# Side-chain substitutions in a minibinder for a DUF6431 protein

The target was a DUF6431 domain-containing protein from Bacillota.

Target sequence: MIIAKFIKNITEYNKLGKANIFPCKYGCTKCGYMGRLHRHGFYTRNVITRSSSYRIYILRIKCPSCGKTHSLLPSFLIPYYQYSFDAIFLCLYYSYVLEYSYNKIVSRFKELNTQSYFSISNIYSFRKRMSKVTPVTNSFFAHFDEYYYDMHNPEAKRIIEKIKTFIDSNEDFNKSYFIKMPKPFFSKP

Starting minibinder sequence: METLIFKVKSIKQFMELMDLTMETDEELDLEVAEIYYSDEDGALIVDIEPESDAKIIEKAVNDYLAQ

The two are predicted to dock like this:
Amino acid sequence: MIIAKFIKNITEYNKLGKANIFPCKYGCTKCGYMGRLHRHGFYTRNVITRSSSYRIYILRIKCPSCGKTHSLLPSFLIPYYQYSFDAIFLCLYYSYVLEYSYNKIVSRFKELNTQSYFSISNIYSFRKRMSKVTPVTNSFFAHFDEYYYDMHNPEAKRIIEKIKTFIDSNEDFNKSYFIKMPKPFFSKP
Amino acid sequence: METLIFKVKSIKQFMELMDLTMETDEELDLEVAEIYYSDEDGALIVDIEPESDAKIIEKAVNDYLAQ
Repeated sequence: MIIAKFIKNITEYNKLGKANIFPCKYGCTKCGYMGRLHRHGFYTRNVITRSSSYRIYILRIKCPSCGKTHSLLPSFLIPYYQYSFDAIFLCLYYSYVLEYSYNKIVSRFKELNTQSYFSISNIYSFRKRMSKVTPVTNSFFAHFDEYYYDMHNPEAKRIIEKIKTFIDSNEDFNKSYFIKMPKPFFSKP
Repeated sequence: METLIFKVKSIKQFMELMDLTMETDEELDLEVAEIYYSDEDGALIVDIEPESDAKIIEKAVNDYLAQ
């Protein structure tokens, strides 16, 4: 998979569908071919934000050198997950930083979207994943400066606070992570 | 697009199968599109583009469950 920053937000991305401007200057992450990857059709998938649900087009791109097909994922997605980066992050922020009860978190998601199916099961699964990826996510912050890096046993709360600071400076955390790290954010190390 | 459905006994088993699916996808360079838990079905759901990749994931999950 390849994580790309699109100019458009998810609402505009969905509205444009196949007419989006897709980034054309990606190398193959499998074989290292540095030329252009070729369009190889679309598929659709669900994405659930904090406020809405969408079924969006995802472009597949094919390496002319090794034949590998890659999904070109907008940076508002986390690979594999139906919930958007923003929705997952909000859940983790409510849980680890604000220390809301699971019932309170579900209520807050329902307030943001009355049609929400967000559940305690989602909270449990996101927290378990976050705990697993906390050490590798901490290693990402070593690329920026020592104030972002926790040299000891990093805690999920502290890592989520660092992600919050990164986002608040108008940075695309998910894209930045993809550029610096061997695997996308939230992937098992 | 193929959709695989695996009944799970718990959220813990869902997480185990999700991890297995992600690892298999990464090792074999497959194109798994999305993975989620269906509360209604009590199941892991995997959407995957080519049928051949779906058969590989299905075998890996079924082999794991047979242990």

All structures and changes in binding were predicted by computer, with nothing measured at the bench.

1. With tyrosine in place of the binder's Met18, the first mutant fell far short of the starting baseline in silico. This methionine, in the first helix, had rested against target Tyr81, and the mutant could not be placed reliably on the target. A rigid ring may have been too bulky for a space that suited a flexible chain.

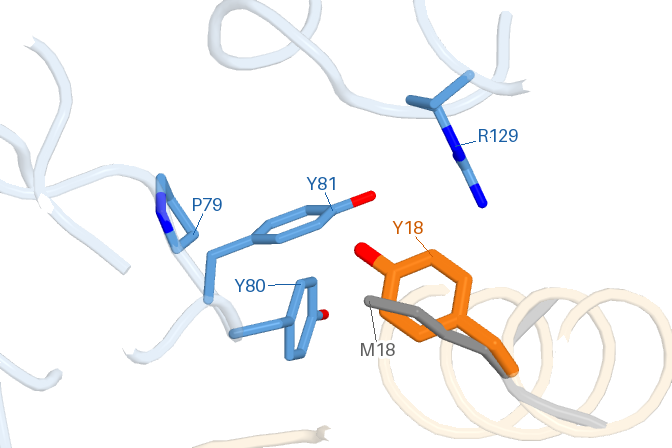
Tyrosine in place of Met18, overlaid on the baseline pose by target Pro79, Tyr80, Tyr81 and Arg129, with the old side chain gray, the new one orange and target residues blue. In every panel, a dashed line is a polar contact in that particular model; the text goes by what most predictions agree on, which may be fewer bonds.

2. Aspartate in place of Lys12, also in the first helix, outperformed the baseline by a wide margin. The lysine had made no lasting contact, whereas aspartate lay against target Tyr124, hydrogen-bonded to it and formed a salt bridge with target Lys128. Reversing the charge probably turned repulsion from that target lysine into attraction, although contacts elsewhere also changed. This mutant became the baseline.

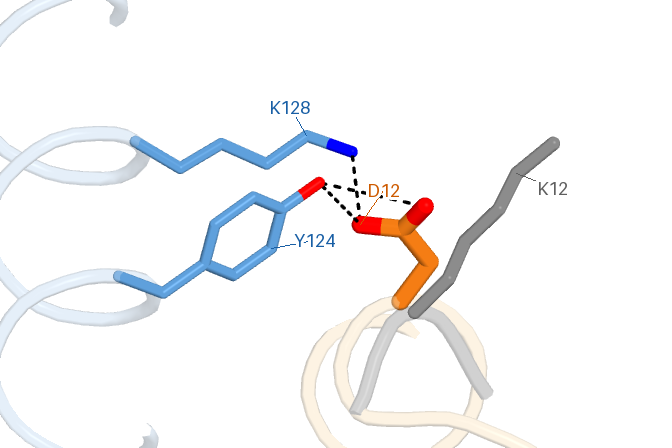
Aspartate in place of Lys12, with target Tyr124 and Lys128.

3. Tryptophan in place of Glu34, on the binder's second strand, underperformed. Glutamate had formed a salt bridge with target Arg55 and hydrogen bonds to the target's Gln82 and Asn46 backbone. Tryptophan touched target Arg45, Asn46 and Gln82 but made none of those bonds, suggesting that added surface could not make up for lost polar pairing.

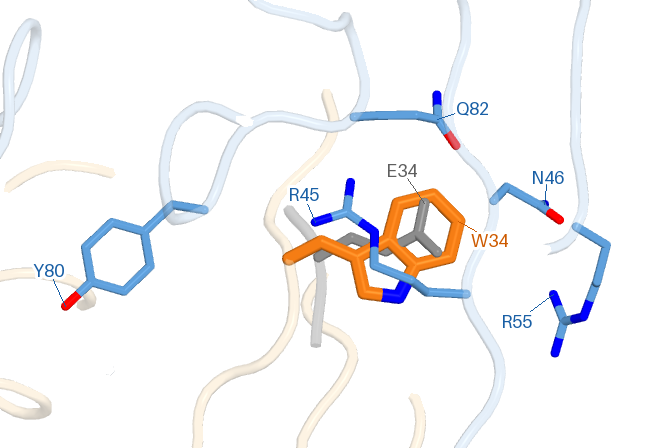
Tryptophan in place of Glu34, among target Arg45, Asn46, Arg55, Tyr80 and Gln82.

4. Putting lysine in place of Glu23 produced a mutant that greatly underperformed. From the first helix, the glutamate had reached target Lys188 to form a salt bridge. The mutant had no dependable predicted position on the target, plausibly because two positive charges would now face each other.

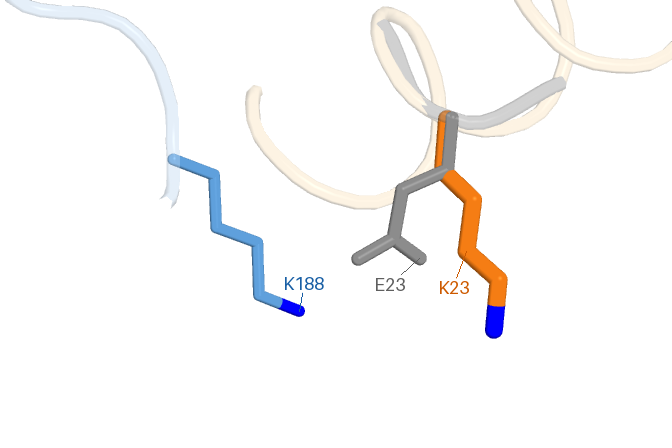
Lysine in place of Glu23, overlaid on the baseline pose beside target Lys188.

5. The mutant with glutamine in place of Glu49 outperformed the baseline in silico. In the baseline, this loop glutamate only grazed target Tyr43 and Arg60, while glutamine settled against both. An acid might seem the natural partner for arginine, but a neutral amide of similar size apparently fitted this partly aromatic patch better. Gln49 was carried forward alongside Asp12.

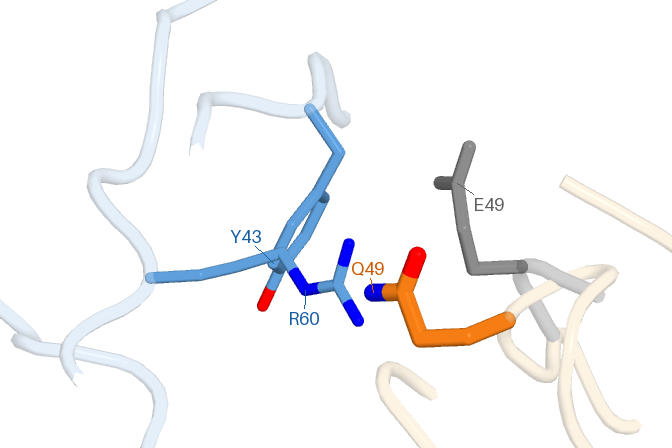
Glutamine in place of Glu49, with target Tyr43 and Arg60.

6. Leucine in place of Tyr36, on the second strand, underperformed heavily. Both side chains leaned on target Gln82, although the mutant lost a separate salt bridge between binder Glu51 and target Arg60. The local contacts did little to explain so large a drop. Perhaps a flat ring matched the glutamine's planar amide better than a branched chain could.

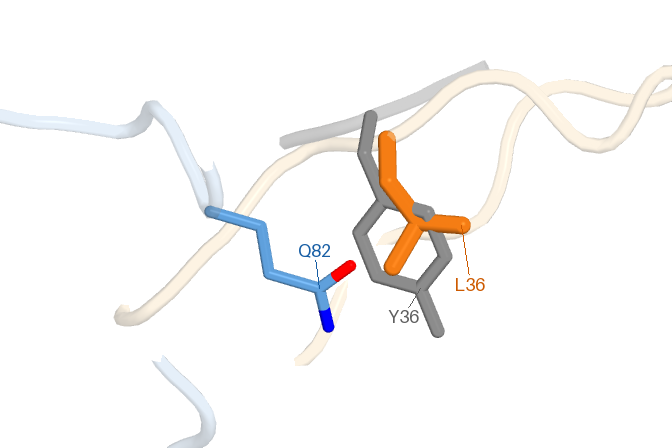
Leucine in place of Tyr36, next to target Gln82.

7. With proline in place of Asp12, the design trailed far behind the baseline. The hydrogen bond to target Tyr124 and the salt bridge to target Lys128 disappeared, and proline found no steady partner. Binder Ile11, Met15 and Asp19 each lost a contact too. Besides lacking a charge, proline constrains the backbone and may have disturbed this stretch of helix.

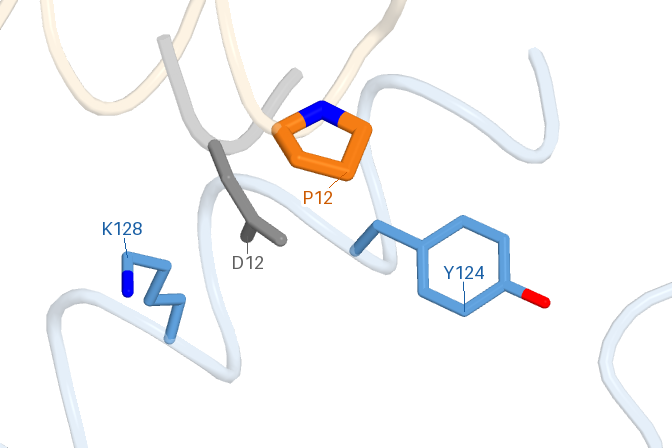
Proline in place of Asp12, with target Tyr124 and Lys128.

8. Serine in place of Asp25 underperformed by a large margin. The aspartate, in the first helix, had pressed against target Tyr80 and hydrogen-bonded to it. Serine held no consistent contact, and the binder shifted, separating its Gln49 from target Tyr43 and breaking the bridge from its Glu51 to target Arg60. Serine can form hydrogen bonds, but was probably too short to preserve this anchor.

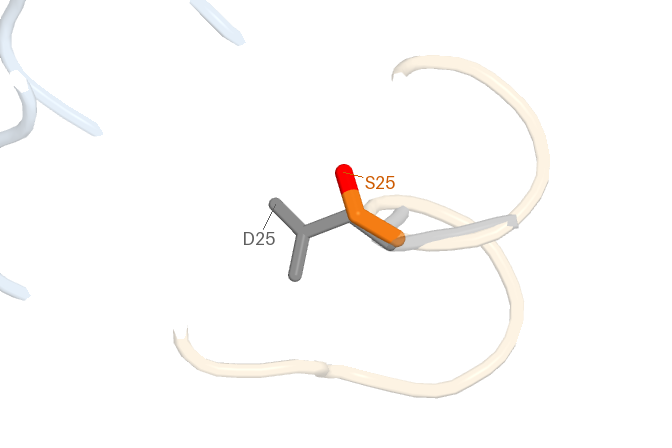
Serine in place of Asp25, with the baseline binder overlaid on the mutant's pose and no target residue near enough to draw.

9. Threonine in place of Met15 performed about level with the baseline. The methionine had stretched from the first helix across target Ser125, Lys128 and Arg129. Threonine kept the first two contacts and added a hydrogen bond to that lysine, which may have offset its shorter reach. The baseline retained methionine.

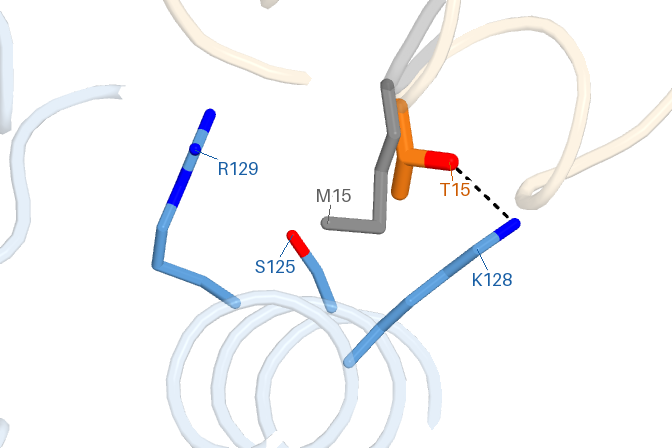
Threonine in place of Met15, with target Ser125, Lys128 and Arg129.

10. A loop substitution, leucine in place of Asp29, underperformed in silico. Aspartate had formed salt bridges with target Lys30 and Lys68. Leucine still touched both and made a backbone hydrogen bond to the latter, but could not pair with their charges. That was the likely cost, though binder Met15 and Glu51 also lost a contact each.

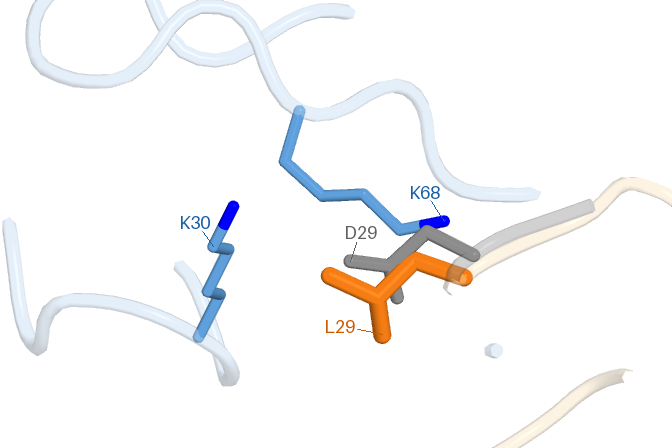
Leucine in place of Asp29, with target Lys30 and Lys68.

11. Phenylalanine in place of Tyr36 made no appreciable difference. It sat against target Gln82 as tyrosine had, so the hydroxyl group appeared dispensable. Set beside the leucine mutant, this pointed to the aromatic ring as the useful feature. Tyrosine stayed in the baseline.

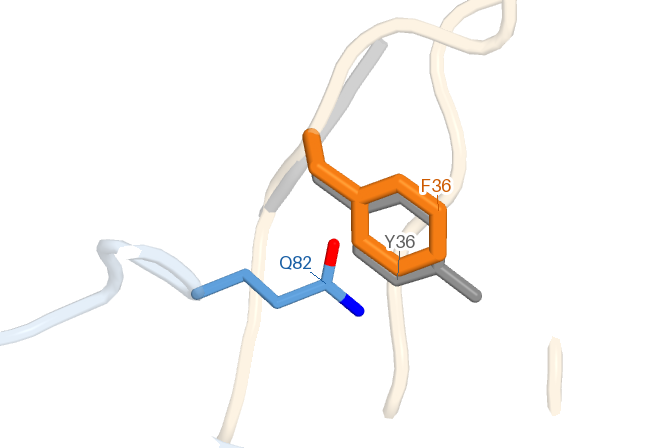
Phenylalanine in place of Tyr36, next to target Gln82.

12. Methionine in place of Tyr36 underperformed sharply. It too reached target Gln82, but binder Met15, Asp29 and Gln49 each lost an interaction elsewhere. Mere contact with the glutamine could not account for the results, since all four residues tried here made it. The two aromatic ones may have held the strand in a more favorable position.

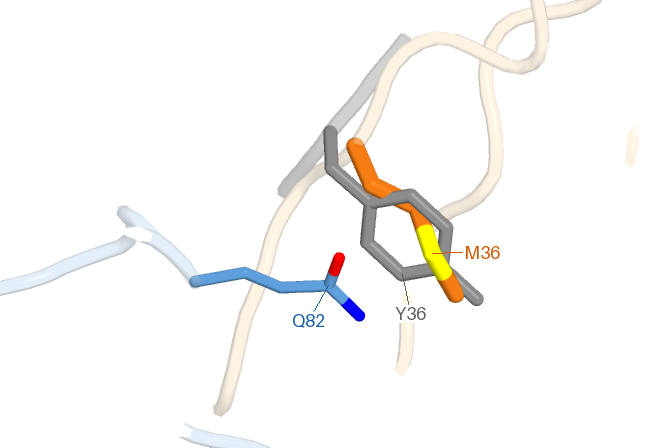
Methionine in place of Tyr36, next to target Gln82.

13. The mutant carrying asparagine in place of Met22 fared far worse than the baseline. The methionine, in the first helix, had lain against target Tyr80, and the prediction gave no trustworthy arrangement for the mutant complex. A short, polar amide was presumably a poor substitute for a long, nonpolar chain covering an aromatic ring.

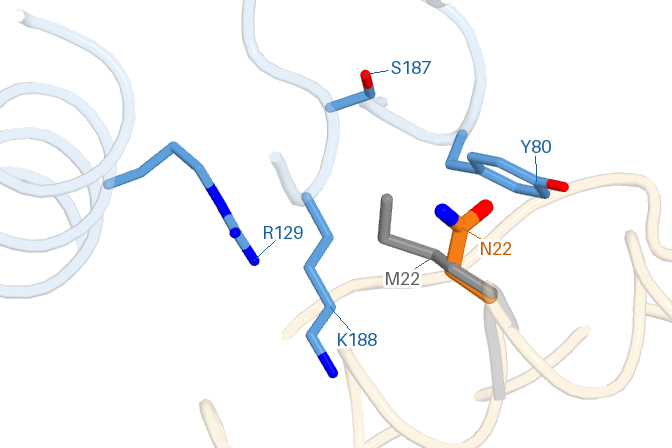
Asparagine in place of Met22, overlaid on the baseline pose by target Tyr80, Arg129, Ser187 and Lys188.

14. Glutamine in place of Glu34 outperformed the baseline. In the current baseline, this strand glutamate formed a salt bridge with target Arg45 and a hydrogen bond to target Gln82. Glutamine stayed against the arginine and hydrogen-bonded instead to the backbone of target Asn46. Together with the tryptophan result, this suggested that a well-placed hydrogen bond mattered more here than negative charge. Gln34 joined the baseline.

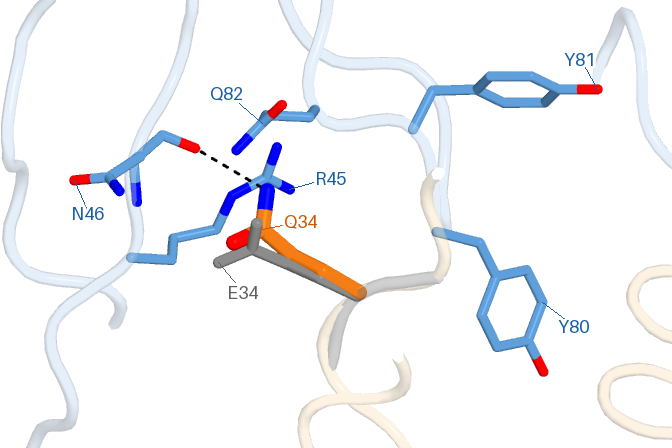
Glutamine in place of Glu34, among target Arg45, Asn46, Tyr80, Tyr81 and Gln82.

15. With glutamate in place of Met15, the mutant underperformed severely in silico. Methionine had contacted target Ser125, Lys128 and Arg129, so an acid might have looked complementary, yet no reliable complex emerged. The cause was unclear, but partly burying a charge, or crowding it between the binder's Asp12 and Asp19, could have imposed a cost that neutral threonine avoided.

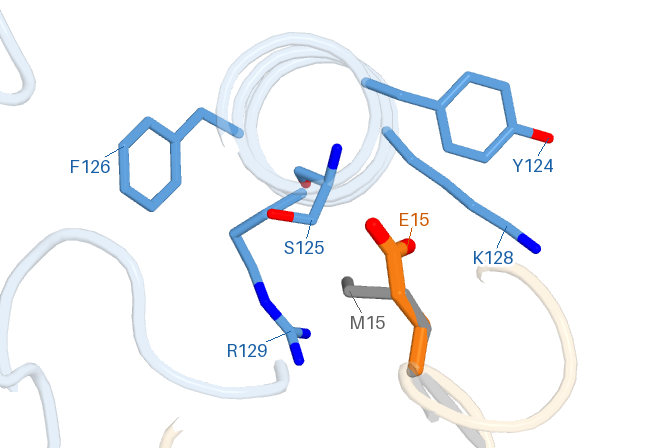
Glutamate in place of Met15, overlaid on the baseline pose by target Tyr124, Ser125, Phe126, Lys128 and Arg129.

The best design overall combined aspartate in place of Lys12 with glutamine in place of both Glu34 and Glu49. It far outperformed the starting design in silico, and its interface was predicted with confidence.

Final sequence: METLIFKVKSIDQFMELMDLTMETDEELDLEVAQIYYSDEDGALIVDIQPESDAKIIEKAVNDYLAQ

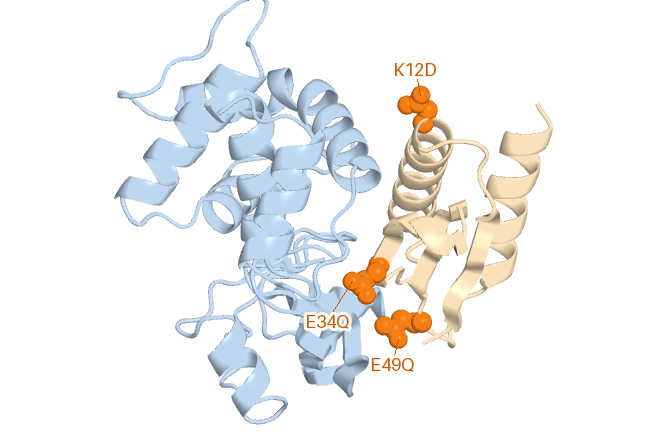
The whole final complex, with the target pale blue, the binder pale orange and the side chains that differ from the start as orange spheres.

The predictions favored a binder that gripped target Tyr80 and Tyr81 with a helix and a strand. On the helix, that meant flexible, nonpolar Met18 and Met22, plus a hydrogen bond from Asp25. On the strand, where the backbone of Ile35 paired with that of target Tyr80, it meant an aromatic ring at position 36, either tyrosine or phenylalanine.

Around that center, the predictions favored acids at binder positions 12, 23 and 29, all facing target lysines. Negative charge was not preferred everywhere, however: glutamine did better at binder positions 34 and 49 despite nearby target arginines, and position 15 suited uncharged methionine or threonine. The binder choices to avoid were lysine or proline at 12, glutamate at 15, bulky rings at 18 or 34, shorter polar side chains at 22 or 25, lysine at 23, leucine at 29, and leucine or methionine at 36.